Interviewer: The target is a bacterial acyl-homoserine-lactone synthase, with this sequence: MFRLRRRVFKDRLGWTVSVSGDFEIDIYDTLDPTYLLAISEQGTVLGCVRLLPTTGPNMLSDTFAVLLGCKDAPRSEHVLESSRFCVDTERAPQIGHAGVNRATFALFAAMLETMRARGARSIVTVTDTRMERILRRAGWPLERLAPPQVLGQTTALAGLLHDSDRVLEAMYHHAGLDGAVVVLPGAGATAGLVSLEFTAQTG

The starting minibinder is: MSLFDKAFREILKLFKKIQELMEVGADNPELQKEFLEALELFKEVYREYKKDPSDDSKFKKVYDKLARLKQKLLKEVNR

Backbone model:
């Protein structure tokens, strides 16, 4: 997971991030986040996203509050925060729909499942205009909280992703999945790591 | 703003500065190890804080460790 984040955020996007050997990490990784991982049948990590509650420290409110303009950061048990969304398109090139990677649809389905399991109705995210276009093509429209701003090499924004049965069903369909995809490690596992395993079929 | 919110913001500032210093050229395995130890210490202290939010006294230990690491990194970069 952290090697994938380095390739996407340091090497491809040029964000100023901390690296330790081959790993990209930040302070928010110490806050006991939930990680959703798209994992191949062979155990290779194909994509990831990080989720934090908005009731505690999170990346939007504590690092990227400038993206909110005049708005207050969400702080609600009904809103989760997502960050560090990435997919390894070299190792997972399969397109599910409209030029969007199949692993992306699987991660979106996992995000919807996880917000529902946590009693949340929406996810606030720090992202960029490239990911916003992907969300639009995928059929999960992003509600902008403020106009985008140039930060380093990217045009960044904060937005809301809303729960919807129609959206979830579309994500399953385009990912080639039959239903619920989130797999938690073992009985008694605590928050901090959630694995998404799927046996992706060509299709 | 809670006492935790203030402590977290100060710790966040230190982490960000340390990350910048390590990126610029602090190629020192001992300092990299200290950084990873500081991350682990913060993770432990935060977990304890979530169990008992009335006790934020242990964040000072994290702050002091990071402040010392920042000074070591500044010396390394300016050498």
């Amino acid at each position: 997971m952290f090697r994938l984040r380095r390739r996407v955020f340091k090497d491809r996007l040029g964000w100023t991030v901390s690296v330790s050997g081959d790993f990209e990490i930040d302070i928010y990784d110490t806050l006991d986040p939930t990680y959703l991982l798209a994992i191949s049948e062979q155990g290779t990590v194909l994509g990831c996203v990080r989720l934090l509650p908005t009731t505690g420290p999170n990346m939007l409110s504590d690092t990227f509050a400038v993206l909110l303009g005049c708005k207050d950061a969400p702080r609600s048990e009904h809103v989760l925060e997502s960050s560090r969304f990435c997919v390894d398109t070299e190792r997972a090139p399969q397109i599910g729909h409209a030029g969007v990677n199949r692993a992306t649809f699987a991660l979106f389905a996992a995000m919807l499942e996880t917000m529902r399991a946590r009693g949340a109705r929406s996810i606030v995210t720090v992202t960029d205009t490239r990911m916003e276009r992907i969300l639009r093509r995928a059929g999960w429209p992003l509600e902008r909280l403020a106009p985008p701003q140039v930060l380093g090499q990217t045009t960044a924004l904060a937005g809301l992703l809303h729960d919807s049965d129609r959206v979830l069903e579309a994500m399953y369909h385009h990912a080639g999945l039959d239903g619920a995809v989130v797999v938690l490690p073992g009985a008694g596992a605590t928050a901090g790591l959630v694995s998404l395993e799927f046996t992706a079929q060509t299709g | 703003m809670s006492l935790f919110d203030k402590a977290f913001r100060e710790i966040l500032k230190l982490f960000k500065k340390i990350q910048e210093l390590m990126e610029v050229g602090a190629d020192n395995p001992e300092l990299q190890k200290e950084f990873l130890e500081a991350l682990e210490l913060f993770k432990e202290v935060y977990r304890e804080y979530k169990k008992d939010p009335s006790d934020d006294s242990k964040f000072k230990k994290v702050y002091d460790k990071l402040a010392r690491l920042k000074q070591k990194l500044l010396k390394e970069v300016n050498r």

Designer: Every structure and binding outcome here is a computed prediction, and nothing has been measured.

Interviewer: How does the first design, K16R/R47Q, bind compared with the start?

Designer: It is predicted to bind about as well, so the start stays. In the binder's first helix, Lys16 rests against target Thr63, while arginine only grazes Asp62 and Thr63. In the second helix, Gln47 gives up Arg47's salt bridge to target Asp32. Binder Phe8 gains contact with target Leu31. That bridge appears dispensable, though other changes could mask its loss.

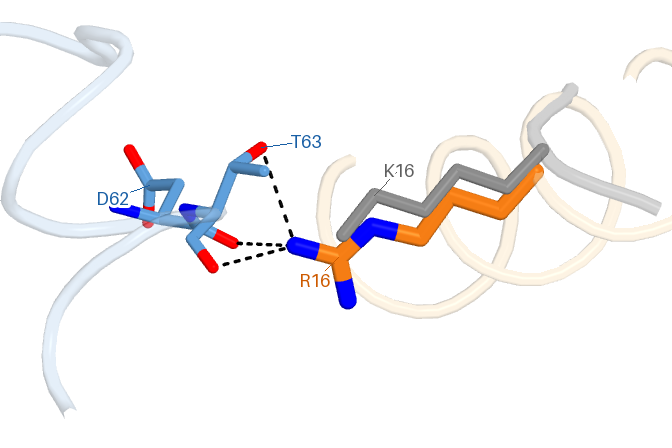
K16R beside target Asp62 and Thr63, with the old side chain gray, the new one orange and target residues blue. In every panel, a dashed line is a polar contact in that particular model; some don't hold up in repeat predictions, and the text doesn't count them.

Interviewer: Does Q19E retain less affinity than the start?

Designer: No, its predicted affinity is about the same, and it is not kept. Gln19, in the first helix, lies against Ser18 on a target strand. Glutamate, similar in shape, keeps that contact and accepts a hydrogen bond from the serine, with no evident benefit in this design.

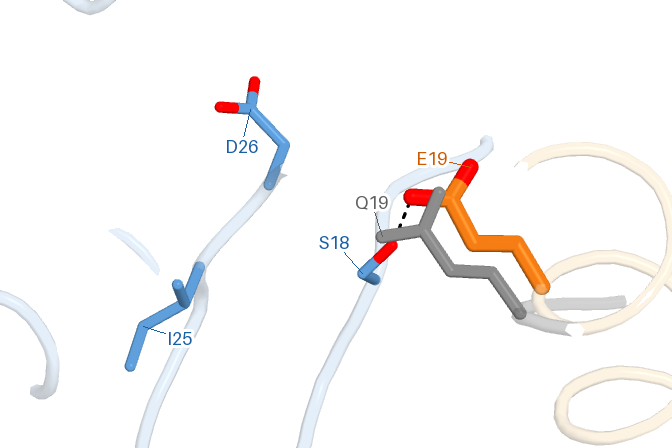
Q19E with target Ser18, Ile25 and Asp26.

Interviewer: With E40M/K43R, does binding drop?

Designer: No, predicted binding climbs, making this the best design so far. Both positions are in the second helix. Neither glutamate nor methionine at 40 makes steady contact with the target, and Arg43 leans on target Thr30 as lysine did. The contacts don't explain the gain, and neither substitution can be credited alone.

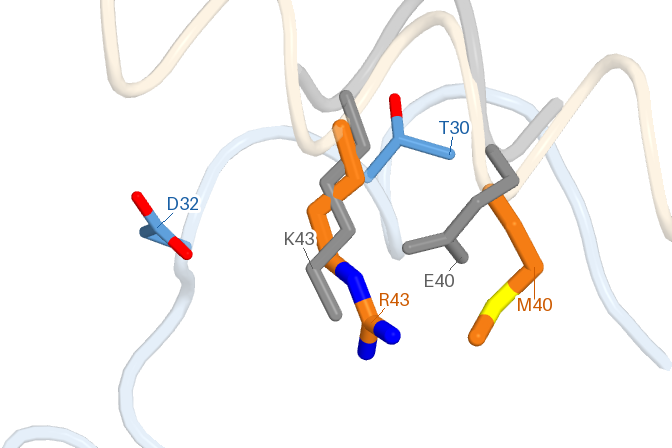
E40M/K43R with target Thr30 and Asp32.

Interviewer: Does adding F15Y/L39N impair binding?

Designer: Yes, modelled binding is impaired, so the pair is dropped. Tyr15, in the first helix, keeps phenylalanine's contact with target Ile27 and adds Asp26. Leu39, in the second, covers target Ile27 and Thr30, but asparagine reaches only Thr30. The binder shifts: its Leu12 meets Ile27, while its Gln19 and Leu36 leave target Ser18 and Ser20. More polar side chains probably suit the greasy Ile27 poorly, though either substitution could be responsible.

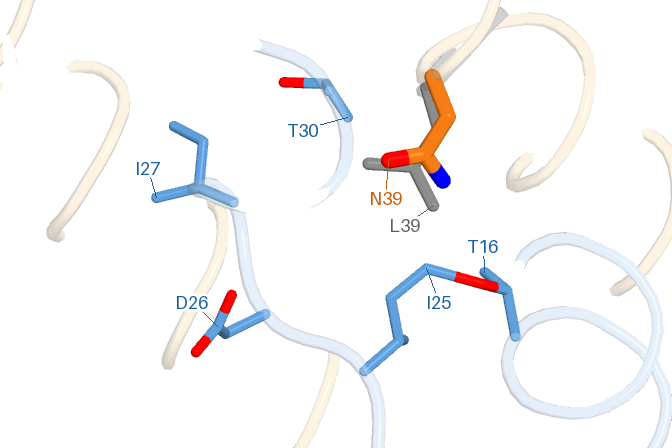
L39N with target Thr16, Ile25, Asp26, Ile27 and Thr30.

Interviewer: Is Q19Y/L36Q an improvement?

Designer: No, it is a large predicted regression and is discarded. Binder Gln19 and Leu36, on opposite helices, sit against target Ser18 and Ser20 respectively. With the substitutions, no reliable bound arrangement emerges, so there are no new contacts to read. Tyrosine may be too bulky, or glutamine a poor replacement for leucine's nonpolar surface.

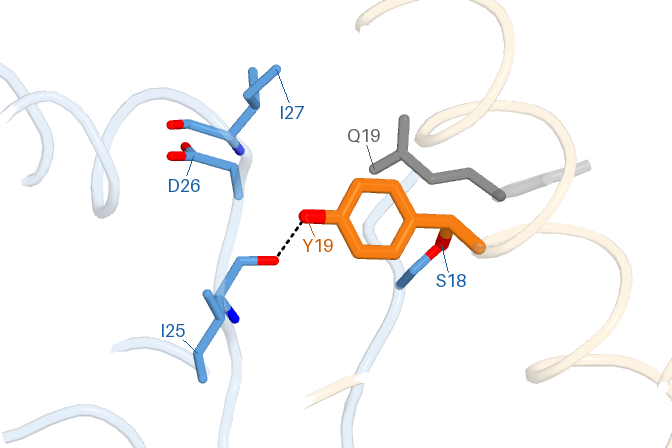
Q19Y with target Ser18, Ile25, Asp26 and Ile27.

Interviewer: How does F35R compare with the best design so far?

Designer: It is predicted to bind far more tightly and is carried forward. Phe35, in the second helix, merely lies against target Ser18. Arginine keeps that contact and hydrogen-bonds to Ser18, Ser20 and the backbone of Ile25, although binder Leu36 loses Ser20. These target strands offer hydroxyls and backbone oxygen, which arginine can donate to and a phenyl ring cannot. That likely explains the gain.

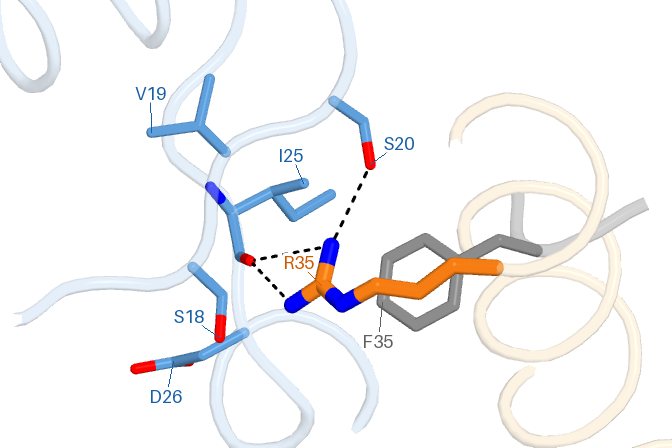
F35R with target Ser18, Val19, Ser20, Ile25 and Asp26.

Interviewer: Does E23D/F42L retain less affinity than that design?

Designer: No, computed affinity is much the same, and the pair is not adopted. Glu23, in the first helix, brushes target Thr16 and Val17; aspartate brushes only Thr16. In the second helix, Leu42 keeps phenylalanine's contacts with target Ile27 and Thr30 but loses Leu31, which binder Phe8 picks up. Binder Arg9 gains a salt bridge to target Asp62 while nearing the like-charged Arg75. Leucine seems an adequate substitute in this combination.

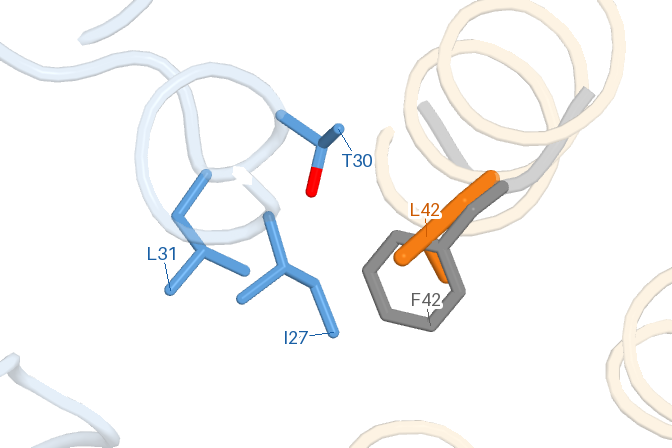
F42L with target Ile27, Thr30 and Leu31.

Interviewer: Does binding fall with F8K?

Designer: Yes, predicted binding falls steeply, so Phe8 stays. From the first helix, its ring contacts target Ile27, Pro57 and Asp62. Lysine keeps the latter two and forms a salt bridge with Asp62, but abandons Ile27 and brings its positive charge near target Arg75. The binder shifts, and its Phe42 loses target Thr30. Apparently the bridge cannot make up for lost hydrophobic packing and possible repulsion.

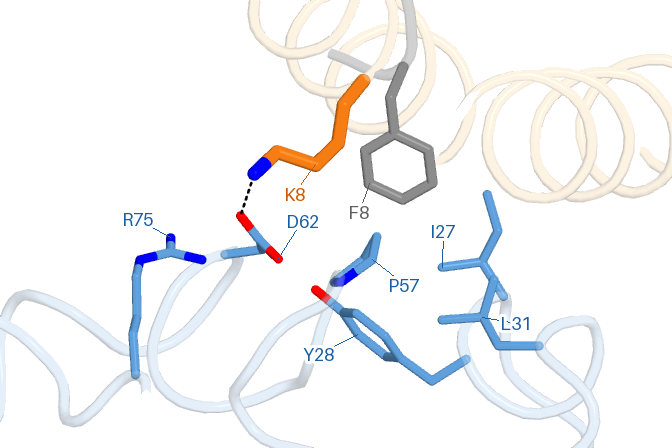
F8K with target Ile27, Tyr28, Leu31, Pro57, Asp62 and Arg75.

Interviewer: Does F42M impair binding?

Designer: Yes, it is expected to weaken binding and is left out. Methionine touches the same target residues as phenylalanine: Ile27, Thr30 and Leu31. Elsewhere, binder Arg47 loses its salt bridge to target Asp32, while Arg43 gains a hydrogen bond to the target's Thr30 backbone. The contacts give no clear cause. Perhaps flexible methionine packs less firmly than a ring or branched leucine.

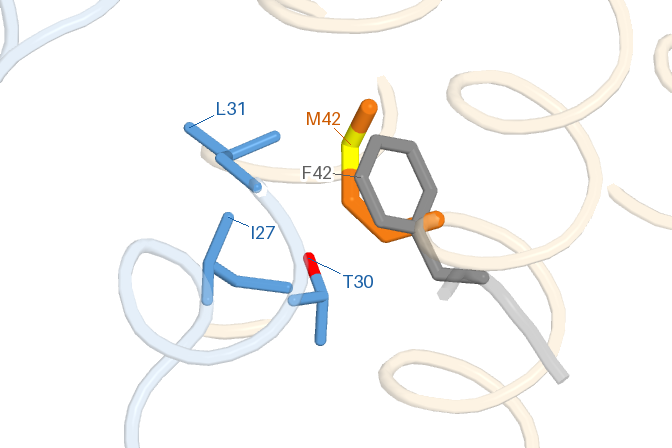
F42M with target Ile27, Thr30 and Leu31.

Interviewer: Does D5E/L31F represent an improvement?

Designer: Yes, a predicted improvement, and it becomes the best design so far. Asp5, early in the first helix, has no steady target contact, whereas the longer glutamate forms a salt bridge with target Arg75. Binder position 31, in the second helix, makes no steady contact as leucine or phenylalanine. Binder Phe8 also gains the target's Leu31. The bridge is a plausible cause, but its effect isn't isolated.

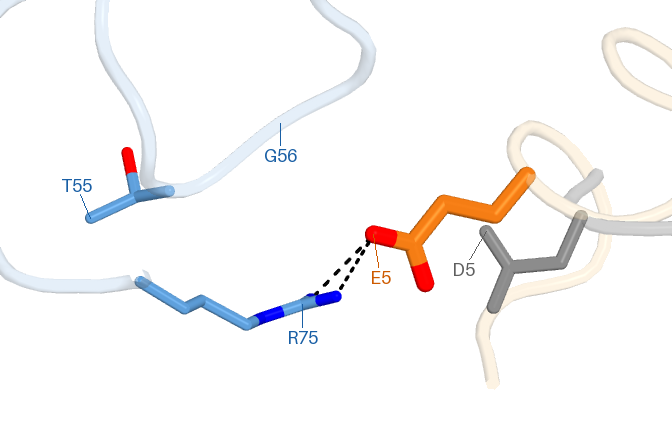
D5E with target Thr55, Gly56 and Arg75.

Interviewer: How does Q19F/F42R bind by comparison?

Designer: Far more weakly in the prediction, and it is set aside. Binder Gln19 hydrogen-bonds to target Ser18, and Phe42 covers target Ile27 and Thr30. The variant has no dependable docked structure. Phenylalanine cannot make that side-chain hydrogen bond, and arginine brings charge to a largely nonpolar patch, so either could be at fault.

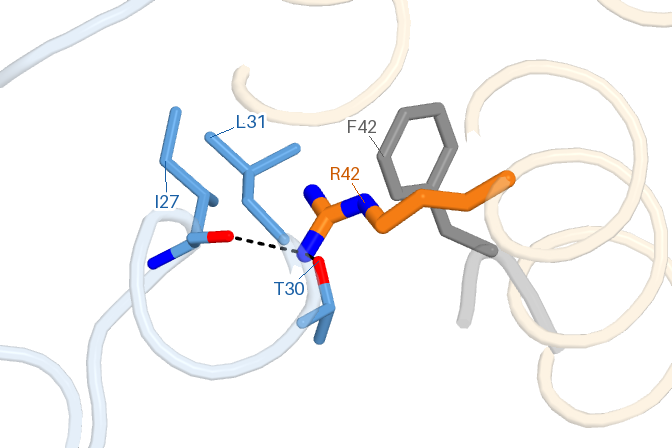
F42R with target Ile27, Thr30 and Leu31.

Interviewer: Does Q19E, on the present background, retain less affinity?

Designer: No, it is predicted to hold more, and it is kept. Glutamine and glutamate both touch and hydrogen-bond to target Ser18, while binder Arg35 loses its own bond to that serine. A charged acceptor may suit the hydroxyl better now that Arg35 is nearby, but the contacts don't settle it. Since Q19E was neutral earlier, its value seems to depend on context.

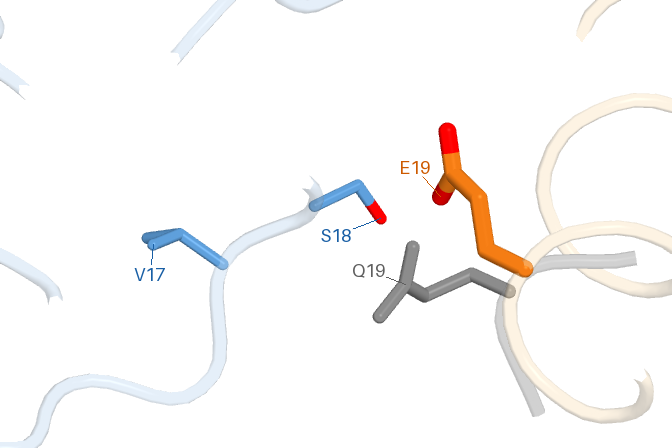
Q19E with target Val17 and Ser18.

Interviewer: Does binding drop with A38G?

Designer: No, modelled binding holds steady, and Ala38 remains. Neither residue at this second-helix position makes steady target contact. Binder Leu39 gains target Asp26, and Arg9 loses its bridge to target Asp62. Glycine tends to loosen helices, but no cost shows here.

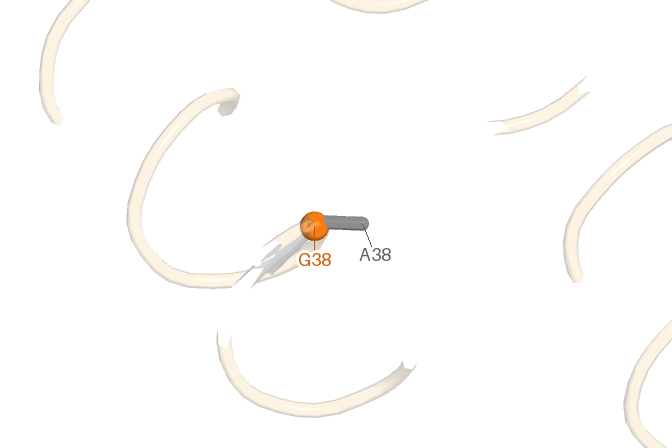
A38G, with no target residue close enough to be drawn.

Interviewer: Does E23Q impair binding?

Designer: No, predicted binding is left intact, and the best design so far stands. Binder Glu23 now has no steady target contact, and glutamine only skims target Thr16, Val17 and Ser18. Charge seems to matter little at this edge.

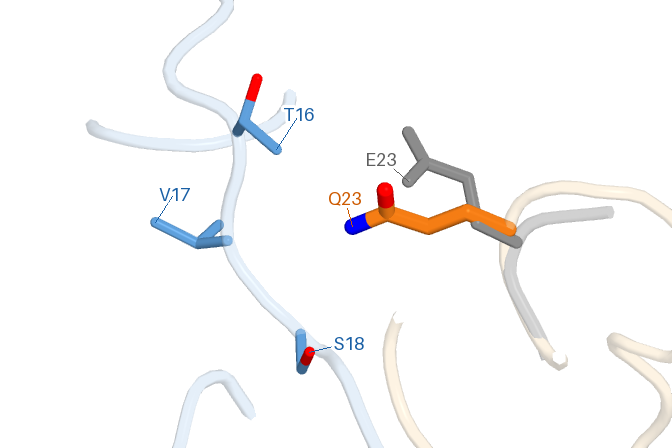
E23Q with target Thr16, Val17 and Ser18.

Interviewer: Is Y46W an improvement?

Designer: No, a predicted regression, so Tyr46 is retained. It sits in the second helix against target Leu31. Tryptophan keeps that contact and hydrogen-bonds to Leu31's backbone. However, the first helix loses the Glu5 and Arg9 salt bridges to target Arg75 and Asp62, and Phe8's contact with target Tyr28. The larger ring may gain locally while disturbing the fit elsewhere.

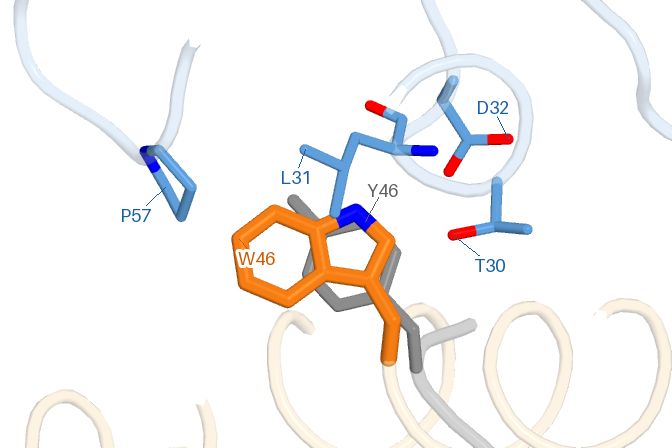
Y46W with target Thr30, Leu31, Asp32 and Pro57.

Interviewer: How does K16Q/R35Y compare?

Designer: It is computed to bind more weakly and is not kept. Binder Lys16 hardly reaches target Asp62 and Thr63, whereas glutamine hydrogen-bonds to Thr63. Tyr35 touches and bonds to target Ser18 but forfeits arginine's bonds to Ser20 and the Ile25 backbone. Binder Leu12 and Leu36 also lose target Ile27 and Ile25 respectively, and the Arg9 bridge goes. Given F35R, I suspect the missing arginine, though the pair prevents certainty.

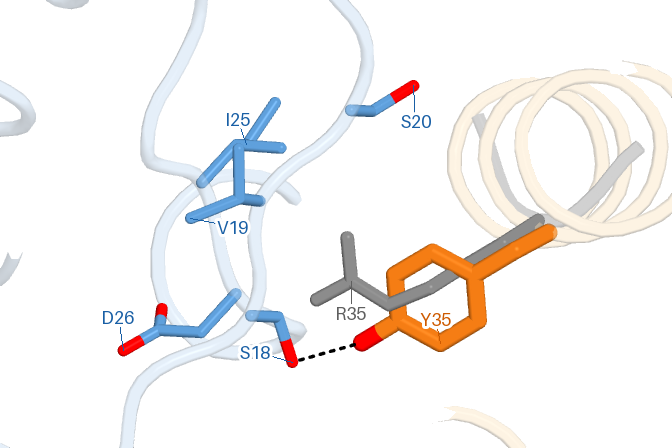
R35Y with target Ser18, Val19, Ser20, Ile25 and Asp26.

Interviewer: Does R35L/F42T retain less affinity?

Designer: Yes, far less by prediction, and it is dropped. Leu35 makes no steady target contact, so arginine's bonds to Ser20 and Ile25 vanish. The small, polar Thr42 keeps target Thr30 but loses Ile27. Binder Phe8, Leu12 and Leu36 lose contacts too. Both hydrogen bonding and hydrophobic cover are reduced, and their shares of the loss cannot be separated.

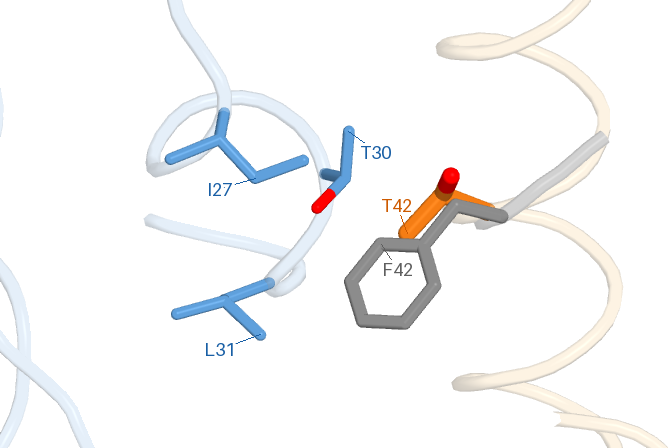
F42T with target Ile27, Thr30 and Leu31.

Interviewer: Which design is best overall?

Designer: The one carrying D5E/Q19E/L31F/F35R/E40M/K43R. It has a confidently modelled interface and is predicted to bind far better than the start. Its sequence is: MSLFEKAFREILKLFKKIEELMEVGADNPEFQKERLEALMLFREVYREYKKDPSDDSKFKKVYDKLARLKQKLLKEVNR

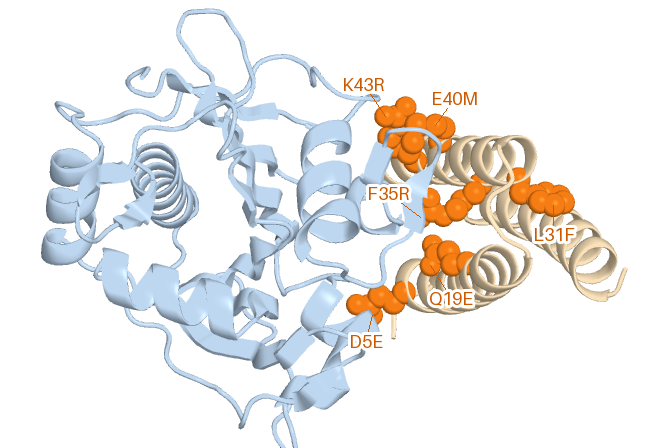
The final complex, with the target pale blue, the binder pale orange and side chains that differ from the start as orange spheres.

Interviewer: What does this target want from a binder?

Designer: The predictions favor a hydrophobic center with polar partners around it. Binder Phe8, Leu12, Phe15, Leu39 and Phe42 surround target Ile27, with Phe8 also reaching Tyr28, Leu31 and Pro57, and binder Tyr46 covering Leu31. Position 42 does well with phenylalanine, and leucine appears tolerable.

At the target's Ser18, Ser20 and Ile25 backbone, they favor hydrogen bonding: arginine at binder position 35, the clearest single gain, together with glutamate at 19. Binder Glu5, Arg9, Arg47 and Lys50 offer complementary charges to target Arg75, Asp62 and Asp32, though no bridge is shown to be essential. Binder positions 23 and 38 look tolerant.

They disfavor lysine at 8, methionine at 42 and tryptophan at 46. On the evidence of paired substitutions only, they also argue against polar residues at 39 or 42, aromatics at 19, and replacing Arg35. A new hydrogen bond or salt bridge seldom seems worth disturbing the existing packing.